# Reading a nanobody interface on ClpS

The surface in question belongs to ClpS, the ATP-dependent Clp protease adapter protein, here from Verrucomicrobiota. The nanobody covers one face of a helix, where charged and polar side chains surround an exposed leucine, and reaches a methionine at the start of a neighboring helix.

Target sequence: MAVAQLTSPEVVKEESVEDKVKEAFDQLWGVIVWNDPINLMSYVVYVFQRVLKMSKQDATRHMLEVHNKGKSMVAKETKEKAELLVHQLQGFGLQATMEKT

Starting nanobody: EVQLVESGGGVVQPGGSLRLSCAASGFTFSDSIMYWYRQAAGIERELIASIDEEGSTWYADSVKGRFTISRDNSENTMYLQMNSLRAEDTGLYYCVKVDDDDDALFWFDDNIHWGQGTLVTVSS

This is the structural model for those sequences.
């Protein structure tokens, strides 16, 4: 009994541009900073301003949310940008993660 | 010593208005970002509005379009104009100042200053 060979032409199903655009929008990721009692609040504000380009007002608001609620979502970005931000925040000593929104 | 004294709370019907005041002393008010928090019974404190030293404002979605924060640097006073009040706005309203200079570098966790709060009751 001969084993059938895969000789049929492979039809590569091309995703539409519209499908790829929808997938990109559906893949936004939230960048989460978690409470860390070791870090000073003024340092957290500084890092948010430097890494996330927040105003002092916005950075302080997120810092207060981290302090009072244990975490804050500080950015919503594509996966690649969120990964970069998480690595930058971690490089400054903050506890940062990302999650799909 | 930082002191924050809220006033203007009271009982009001749904759809009504109140204006809260926060009298500040013990720091340079005109250089400070000021915040309003509120707390309903059994719920975590909610940051609802802030105003920076240049007058730029931020609002939580729960109050945007109904509440207006303002400041009068000549009187060292922050205000919260609350319009179209709802039952869910009932709670204790606090003004808040966060130290953000060299004084805060070593003791920042102790440098969030809260007023005593003023009670707002929206009768249903």
């Amino acid at each position: 009994m001969a084993v059938a060979q895969l000789t049929s032409p492979e039809v590569v199903k091309e995703e539409s541009v519209e499908d790829k655009v929808k997938e990109a929008f559906d893949q936004l990721w939230g960048v989460i900073v978690w409470n860390d009692p070791i870090n000073l609040m003024s340092y957290v504000v500084y890092v948010f301003q430097r890494v996330l380009k927040m105003s002092k007002q916005d950075a302080t608001r997120h810092m207060l949310e981290v302090h009072n609620k244990g975490k804050s979502m500080v950015a919503k970005e594509t996966k690649e940008k969120a990964e970069l931000l998480v690595h930058q925040l971690q490089g400054f000593g903050l506890q940062a993660t990302m999650e799909k929104t | 010593e930082v002191q924050l004294v809220e006033s203007g709370g009271g009982v009001v019907q749904p759809g009504g208005s109140l204006r809260l005041s926060c009298a500040a002393s013990g720091f340079t008010f005109s250089d400070s970002i000021m915040y309003w928090y509120r707390q309903a019974a059994g719920i975590e404190r909610e940051l609802i509005a802030s105003i920076d030293e240049e007058g730029s404002t931020w609002y939580a979605d729960s109050v945007k379009g109904r509440f207006t924060i303002s400041r009068d640097n000549s009187e060292n006073t922050m205000y919260l104009q609350m319009n179209s009040l709802r039952a869910e706005d009932t709670g204790l309203y606090y003004c808040v100042k966060v130290d953000d200079d060299d004084d805060a570098l070593f003791w920042f966790d102790d440098n969030i200053h809260w007023g005593q709060g003023t009670l707002v009751t929206v009768s249903s």

All structures and binding outcomes here are computer predictions, with nothing measured. Residues are numbered sequentially along each chain, without an antibody numbering scheme.

At the start, binder I33, S50, D52 and S56 gather around target Q57, while binder L47 and W58 rest against target R61. Binder Y37 hydrogen-bonds to target N68, and F108 and I112, in the long CDR3 loop, reach target M41. Each candidate is compared with the parent, the best design so far.

## The helix face

Binder Y35, in CDR1, lies against target T60 and L64. What does Y35S do?

Result: Predicted affinity is far lower, and the parent stays. The model cannot place this nanobody reliably, so there are no new contacts to read. Serine keeps a hydroxyl but gives up the aromatic ring, which suggests that the ring's broad cover of the helix is important.

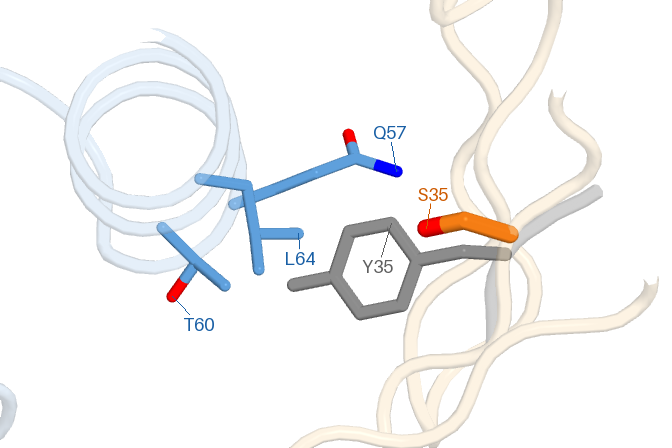
Y35S beside target Q57, T60 and L64, with the old side chain gray, the new one orange and target residues blue. Each close-up shows one of several predicted models, with close polar atoms joined by dashes; the discussion ignores those that don't recur across predictions.

## CDR3 and the target loop

Binder W107 sits in CDR3 and has no consistent contact with the target. How does W107S fare?

Result: The swap is favored by the calculation, and this candidate becomes the parent. S107 touches target P37, and the surrounding contacts reorganize. Binder A104 and F106 form backbone-to-backbone hydrogen bonds with target M41 and N39, respectively, and F106 also meets target N35. Binder F108 leaves target M41 and M63. Removing a bulky, unengaged ring probably lets CDR3 settle along the target loop.

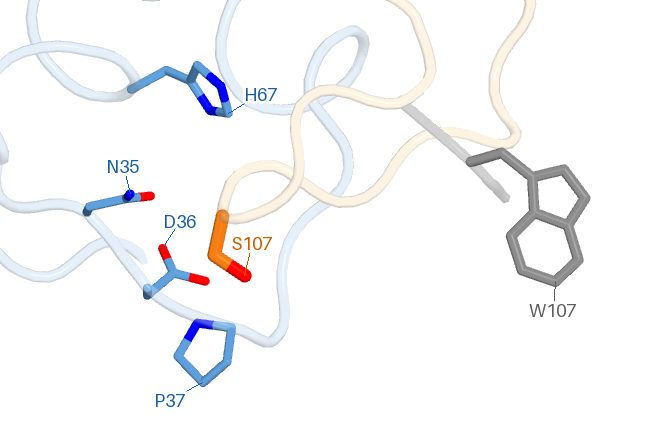
W107S near target N35, D36, P37 and H67, with the old binder overlaid on the new pose.

Binder L105 now touches target L40. Next door, F106 contacts target N35, V44, M63 and V66, while its backbone bonds to N39 and H67. What follows from L105P/F106W?

Result: This candidate is predicted to bind more tightly, and both swaps carry forward. P105 still touches L40. W106 keeps the phenylalanine's contacts and adds target V33, W34, D36, N39, M41 and F48, with hydrogen bonds to D36. Elsewhere, binder D103 gains bonds to the backbone of target M41 and S42, and binder Y37 reaches target L64.

The larger indole plausibly fills a mostly nonpolar pocket while offering an NH that phenylalanine lacks, and proline may steady the loop. Because the swaps arrive together, neither can be given the credit alone.

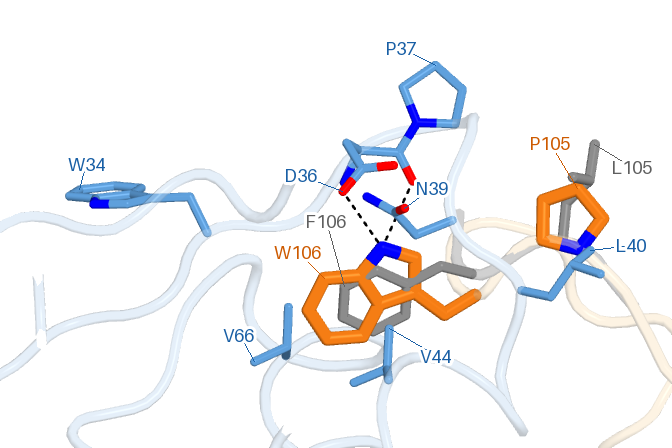
L105P/F106W among target W34, D36, P37, N39, L40, V44 and V66.

In this parent, binder F108 hydrogen-bonds to target H67 through its backbone. Where does F108V lead?

Result: Predicted affinity is about the same, and the parent is kept. V108 only grazes target M41 and H67, and binder N111 loses its contact with M41. The aromatic ring seems to contribute little in this arrangement of the loop.

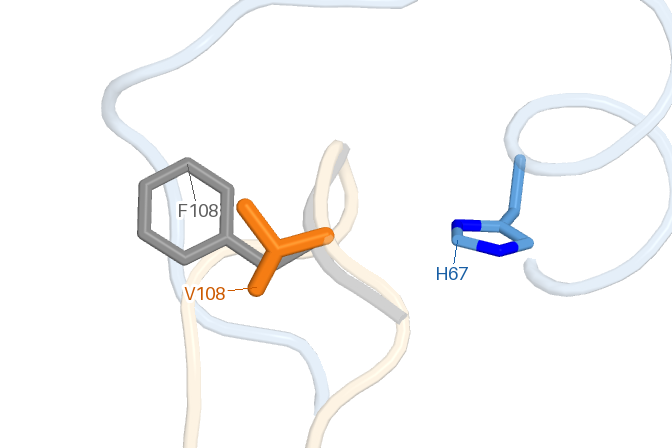
F108V next to target H67.

Binder D103 lies against target L40 and S42, bonding to the S42 side chain and the backbone of M41 and S42. Binder N111 touches M41. What happens with D103Y/N111P?

Result: The pair is strongly disfavored by the calculation and is dropped. The nanobody shifts, and Y103 finds no lasting partner, although P111 still touches M41. Binder A104 loses its bond to M41, P105 leaves target L40, and W106 loses target V33.

Aspartate suits the exposed backbone NH groups at the start of a helix, so losing that cap is a plausible cause. Proline could also distort CDR3, and this candidate cannot separate the two effects.

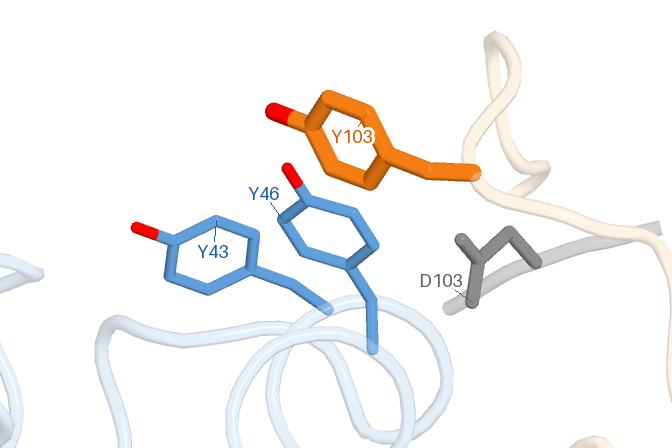
D103Y with target Y43 and Y46, the old binder overlaid on the new pose.

Binder A104 shares a backbone hydrogen bond with target M41, and binder I112 nestles against target M41, L64 and H67. What is the effect of A104L/I112T?

Result: The candidate is predicted to bind far more weakly, and neither swap is kept. No trustworthy bound structure emerges. Leucine may crowd the loop, or the smaller, more polar threonine may cover the nonpolar patch poorly, or both.

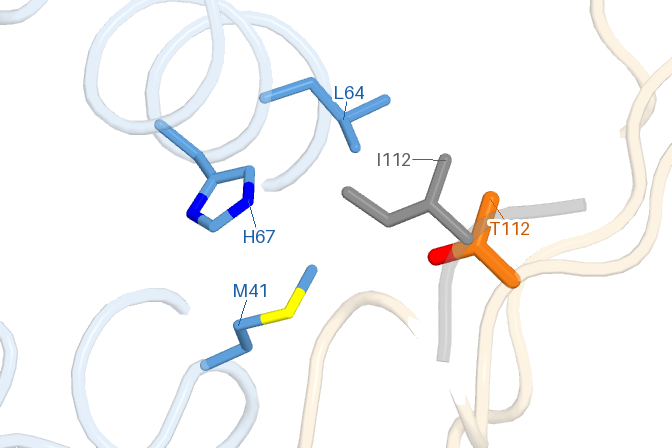
I112T beside target M41, L64 and H67.

## Around target K56 and Q57

In CDR2, binder D52 rests against target Q57. How does the interface respond to D52L?

Result: The swap is expected to reduce affinity sharply, so D52 stays. Leucine still touches Q57, but binder I33 loses that contact and binder S50 loses its backbone bond to it. Binder Y37 also leaves target L64, while S107 gains a backbone bond to target N35. A nonpolar side chain probably unsettles the polar cluster around the glutamine.

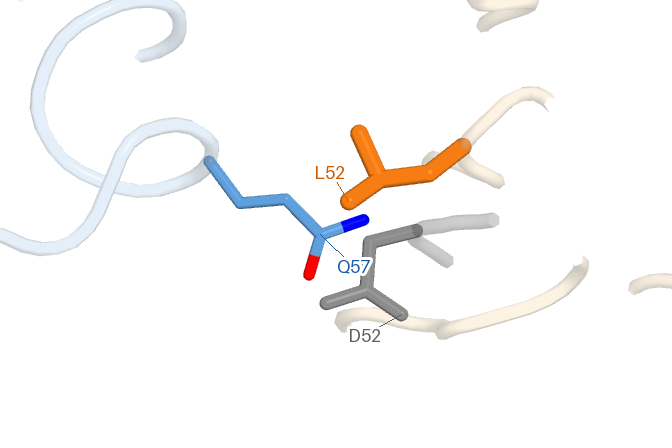
D52L next to target Q57.

Binder S50, also in CDR2, touches target Q57 and hydrogen-bonds to it through both backbone and side chain. What about S50Y?

Result: Predicted affinity is much lower, and the parent stands. Tyrosine touches target Q57 and R61 and bonds to D58, but the serine's bonds to Q57 disappear, as does the one from binder S56. Binder I33 leaves target K56, and Y37 leaves target L64. The ring seems too large for this site, disturbing more than its new contacts repay.

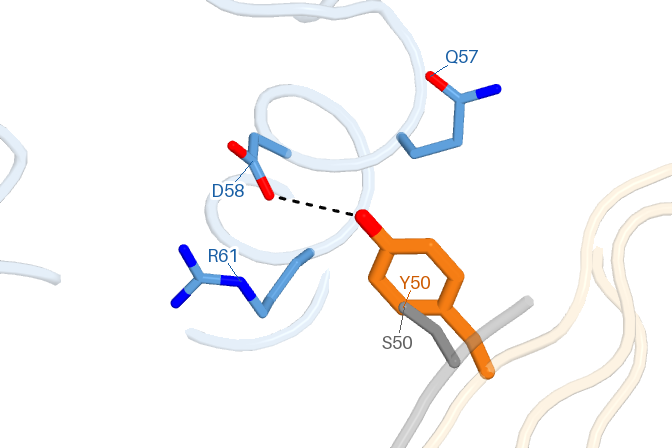
S50Y among target Q57, D58 and R61.

Binder D100, in CDR3, forms a salt bridge with target K56. What does D100E bring?

Result: The calculation has no clear preference, and D100 remains. Glutamate makes the same salt bridge, the flexible lysine presumably accommodating the extra methylene.

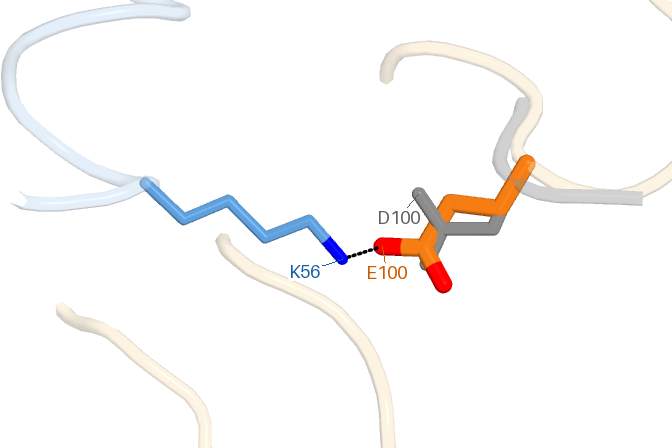
D100E beside target K56.

## CDR3 around target M41 and H67

Binder F108 still bonds to target H67 through its backbone. How does F108S compare?

Result: Predicted affinity is higher, making this the new parent. S108 keeps the backbone bond. In the binder framework, R45 gains a hydrogen bond to target N68, while Y37 loses contact with target L64. Since valine makes little difference here, removing the ring is unlikely to be the whole explanation. A small, polar side chain may better suit a position that binds through its backbone.

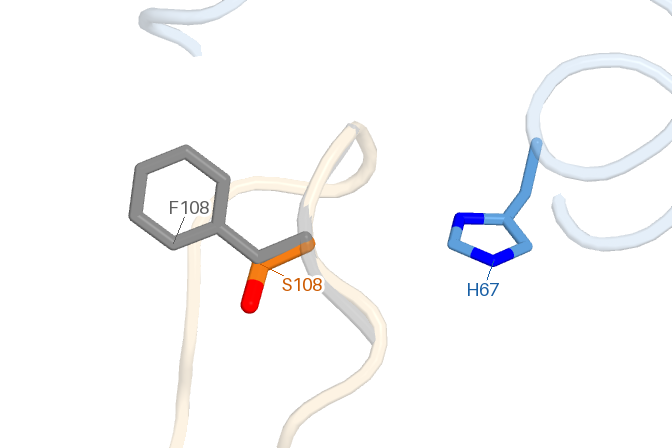
F108S next to target H67.

Binder A104 pairs its backbone with that of target M41. What does A104I do?

Result: This candidate is predicted to bind more weakly and is set aside. The backbone pairing survives, and binder W106 gains a bond to target N35. However, binder D103 loses its bond to the M41 backbone, R45 loses target N68, and S50 no longer packs against target Q57. Isoleucine's bulk may nudge the neighboring helix cap out of position.

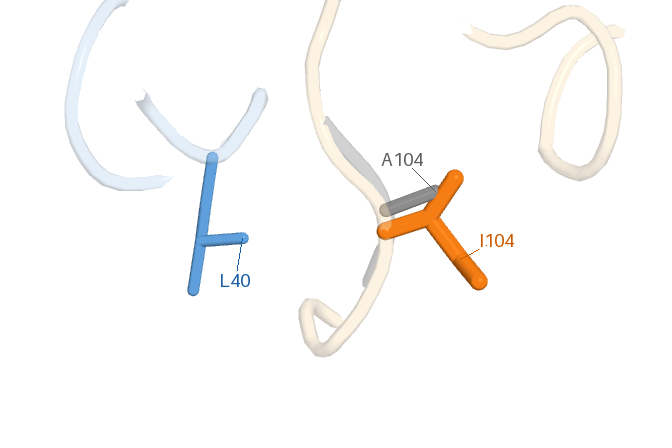
A104I beside target L40.

Binder D109 hydrogen-bonds to target H67. What comes of D109G?

Result: Predicted binding hardly moves, and the parent is retained. Glycine just brushes target M41 and H67. Binder S108 loses its bond to H67, while W106 gains one to target N35. These bonds to the histidine may be worth little, or the new one may offset them.

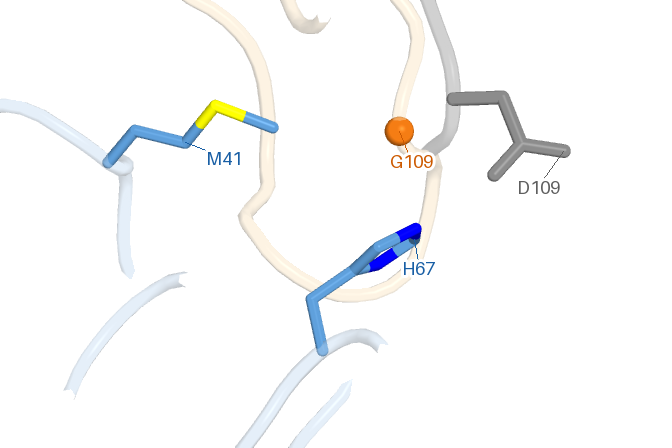
D109G near target M41 and H67.

Binder N111 leans on target M41. Which way does N111G go?

Result: The swap is expected to enhance affinity and joins the parent. G111 has no persistent target contact, but binder Y37 regains target L64. The contacts alone do not explain the gain well. Glycine may allow a backbone turn that relieves strain beside binder I112.

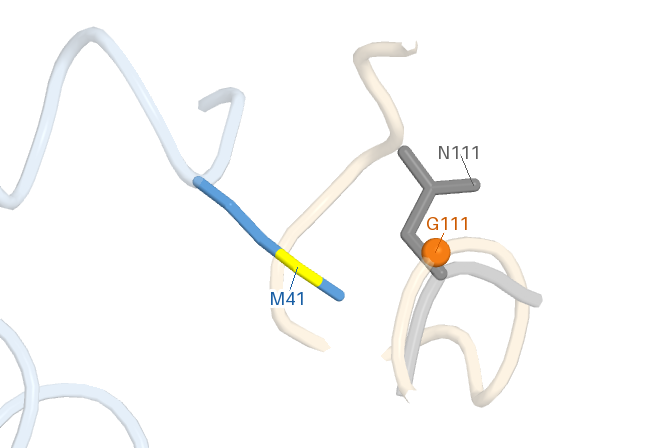
N111G next to target M41.

In the new parent, binder A104 still makes its backbone bond to target M41. How does A104V turn out?

Result: Predicted affinity is essentially unchanged, so alanine stays. Valine keeps the bond and adds packing against M41, while binder D100 loses its salt bridge to target K56 and S108 loses its bond to target H67. The position seems to accept valine more readily than the larger isoleucine, although the two are tried in different parents.

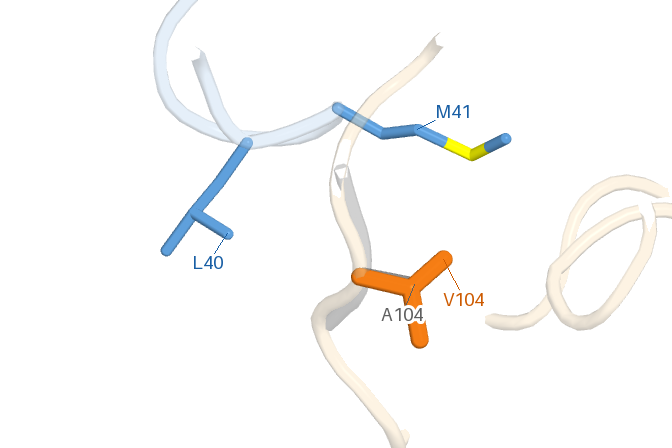
A104V beside target L40 and M41.

## The polar end of the helix

Binder S56, in CDR2, bonds to target Q57 through its backbone. What follows from S56L?

Result: The candidate is predicted to bind about as tightly as the parent and is not adopted. Leucine makes the same backbone bond, which probably explains why the change of side chain matters so little.

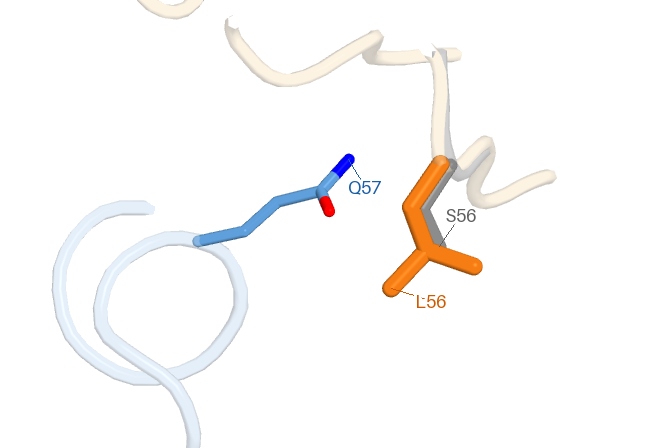
S56L next to target Q57.

Binder D100 pairs its negative charge with target K56. What happens with D100Q?

Result: The calculation rates the two about equally, and D100 is kept. Neutral glutamine loses the salt bridge and makes only glancing contact with K56. Together with D100E, this suggests that the charge pair adds little, as is common where water competes for both partners.

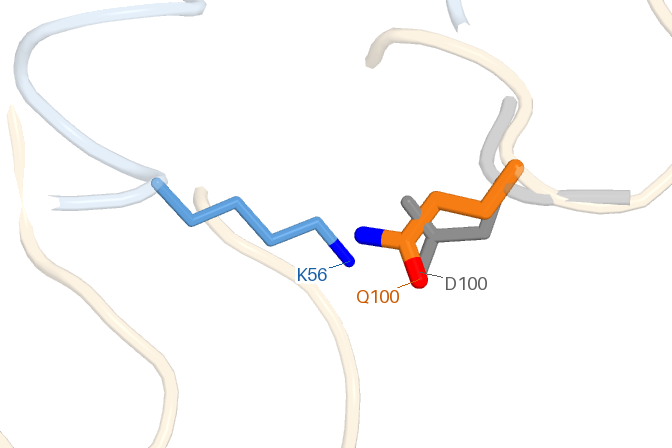
D100Q beside target K56.

## The whole interface

The best design carries L105P/F106W/W107S/F108S/N111G, all in CDR3. It is predicted to bind far more tightly than the starting nanobody, and its interface is modelled with confidence.

Final nanobody: EVQLVESGGGVVQPGGSLRLSCAASGFTFSDSIMYWYRQAAGIERELIASIDEEGSTWYADSVKGRFTISRDNSENTMYLQMNSLRAEDTGLYYCVKVDDDDDAPWSSDDGIHWGQGTLVTVSS

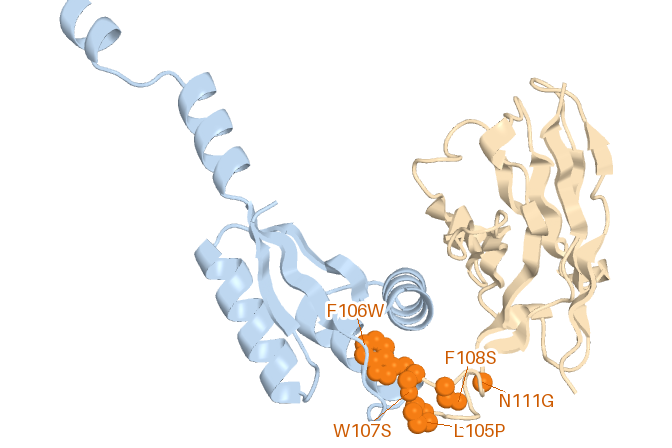
The final complex, with the target pale blue, the binder pale orange and side chains that differ from the start as orange spheres.

What, then, does this target want? Along the helix, the predictions favor an aromatic ring at binder position 35 over target T60 and L64, and small polar residues at binder 50 and 52 around target Q57. Nonpolar binder V98 and I112 also cover L64, though neither is tested alone.

At the target loop, they favor a CDR3 with aspartate at 103 to cap the helix, a small residue at 104 to pair backbones, and proline and tryptophan together at 105 and 106, with the indole in the pocket. Serines at 107 and 108 and glycine at 111 are preferred, probably because they help the loop settle. Binder positions 56, 100 and 109 tolerate the swaps tried.

The predictions argue against shrinking Y35 to serine, putting bulky or greasy side chains at 50 and 52, and placing isoleucine at 104. They also disfavor the pairs D103Y/N111P and A104L/I112T, so the safer course is to preserve both the helix cap and the nonpolar cover over target M41 and L64.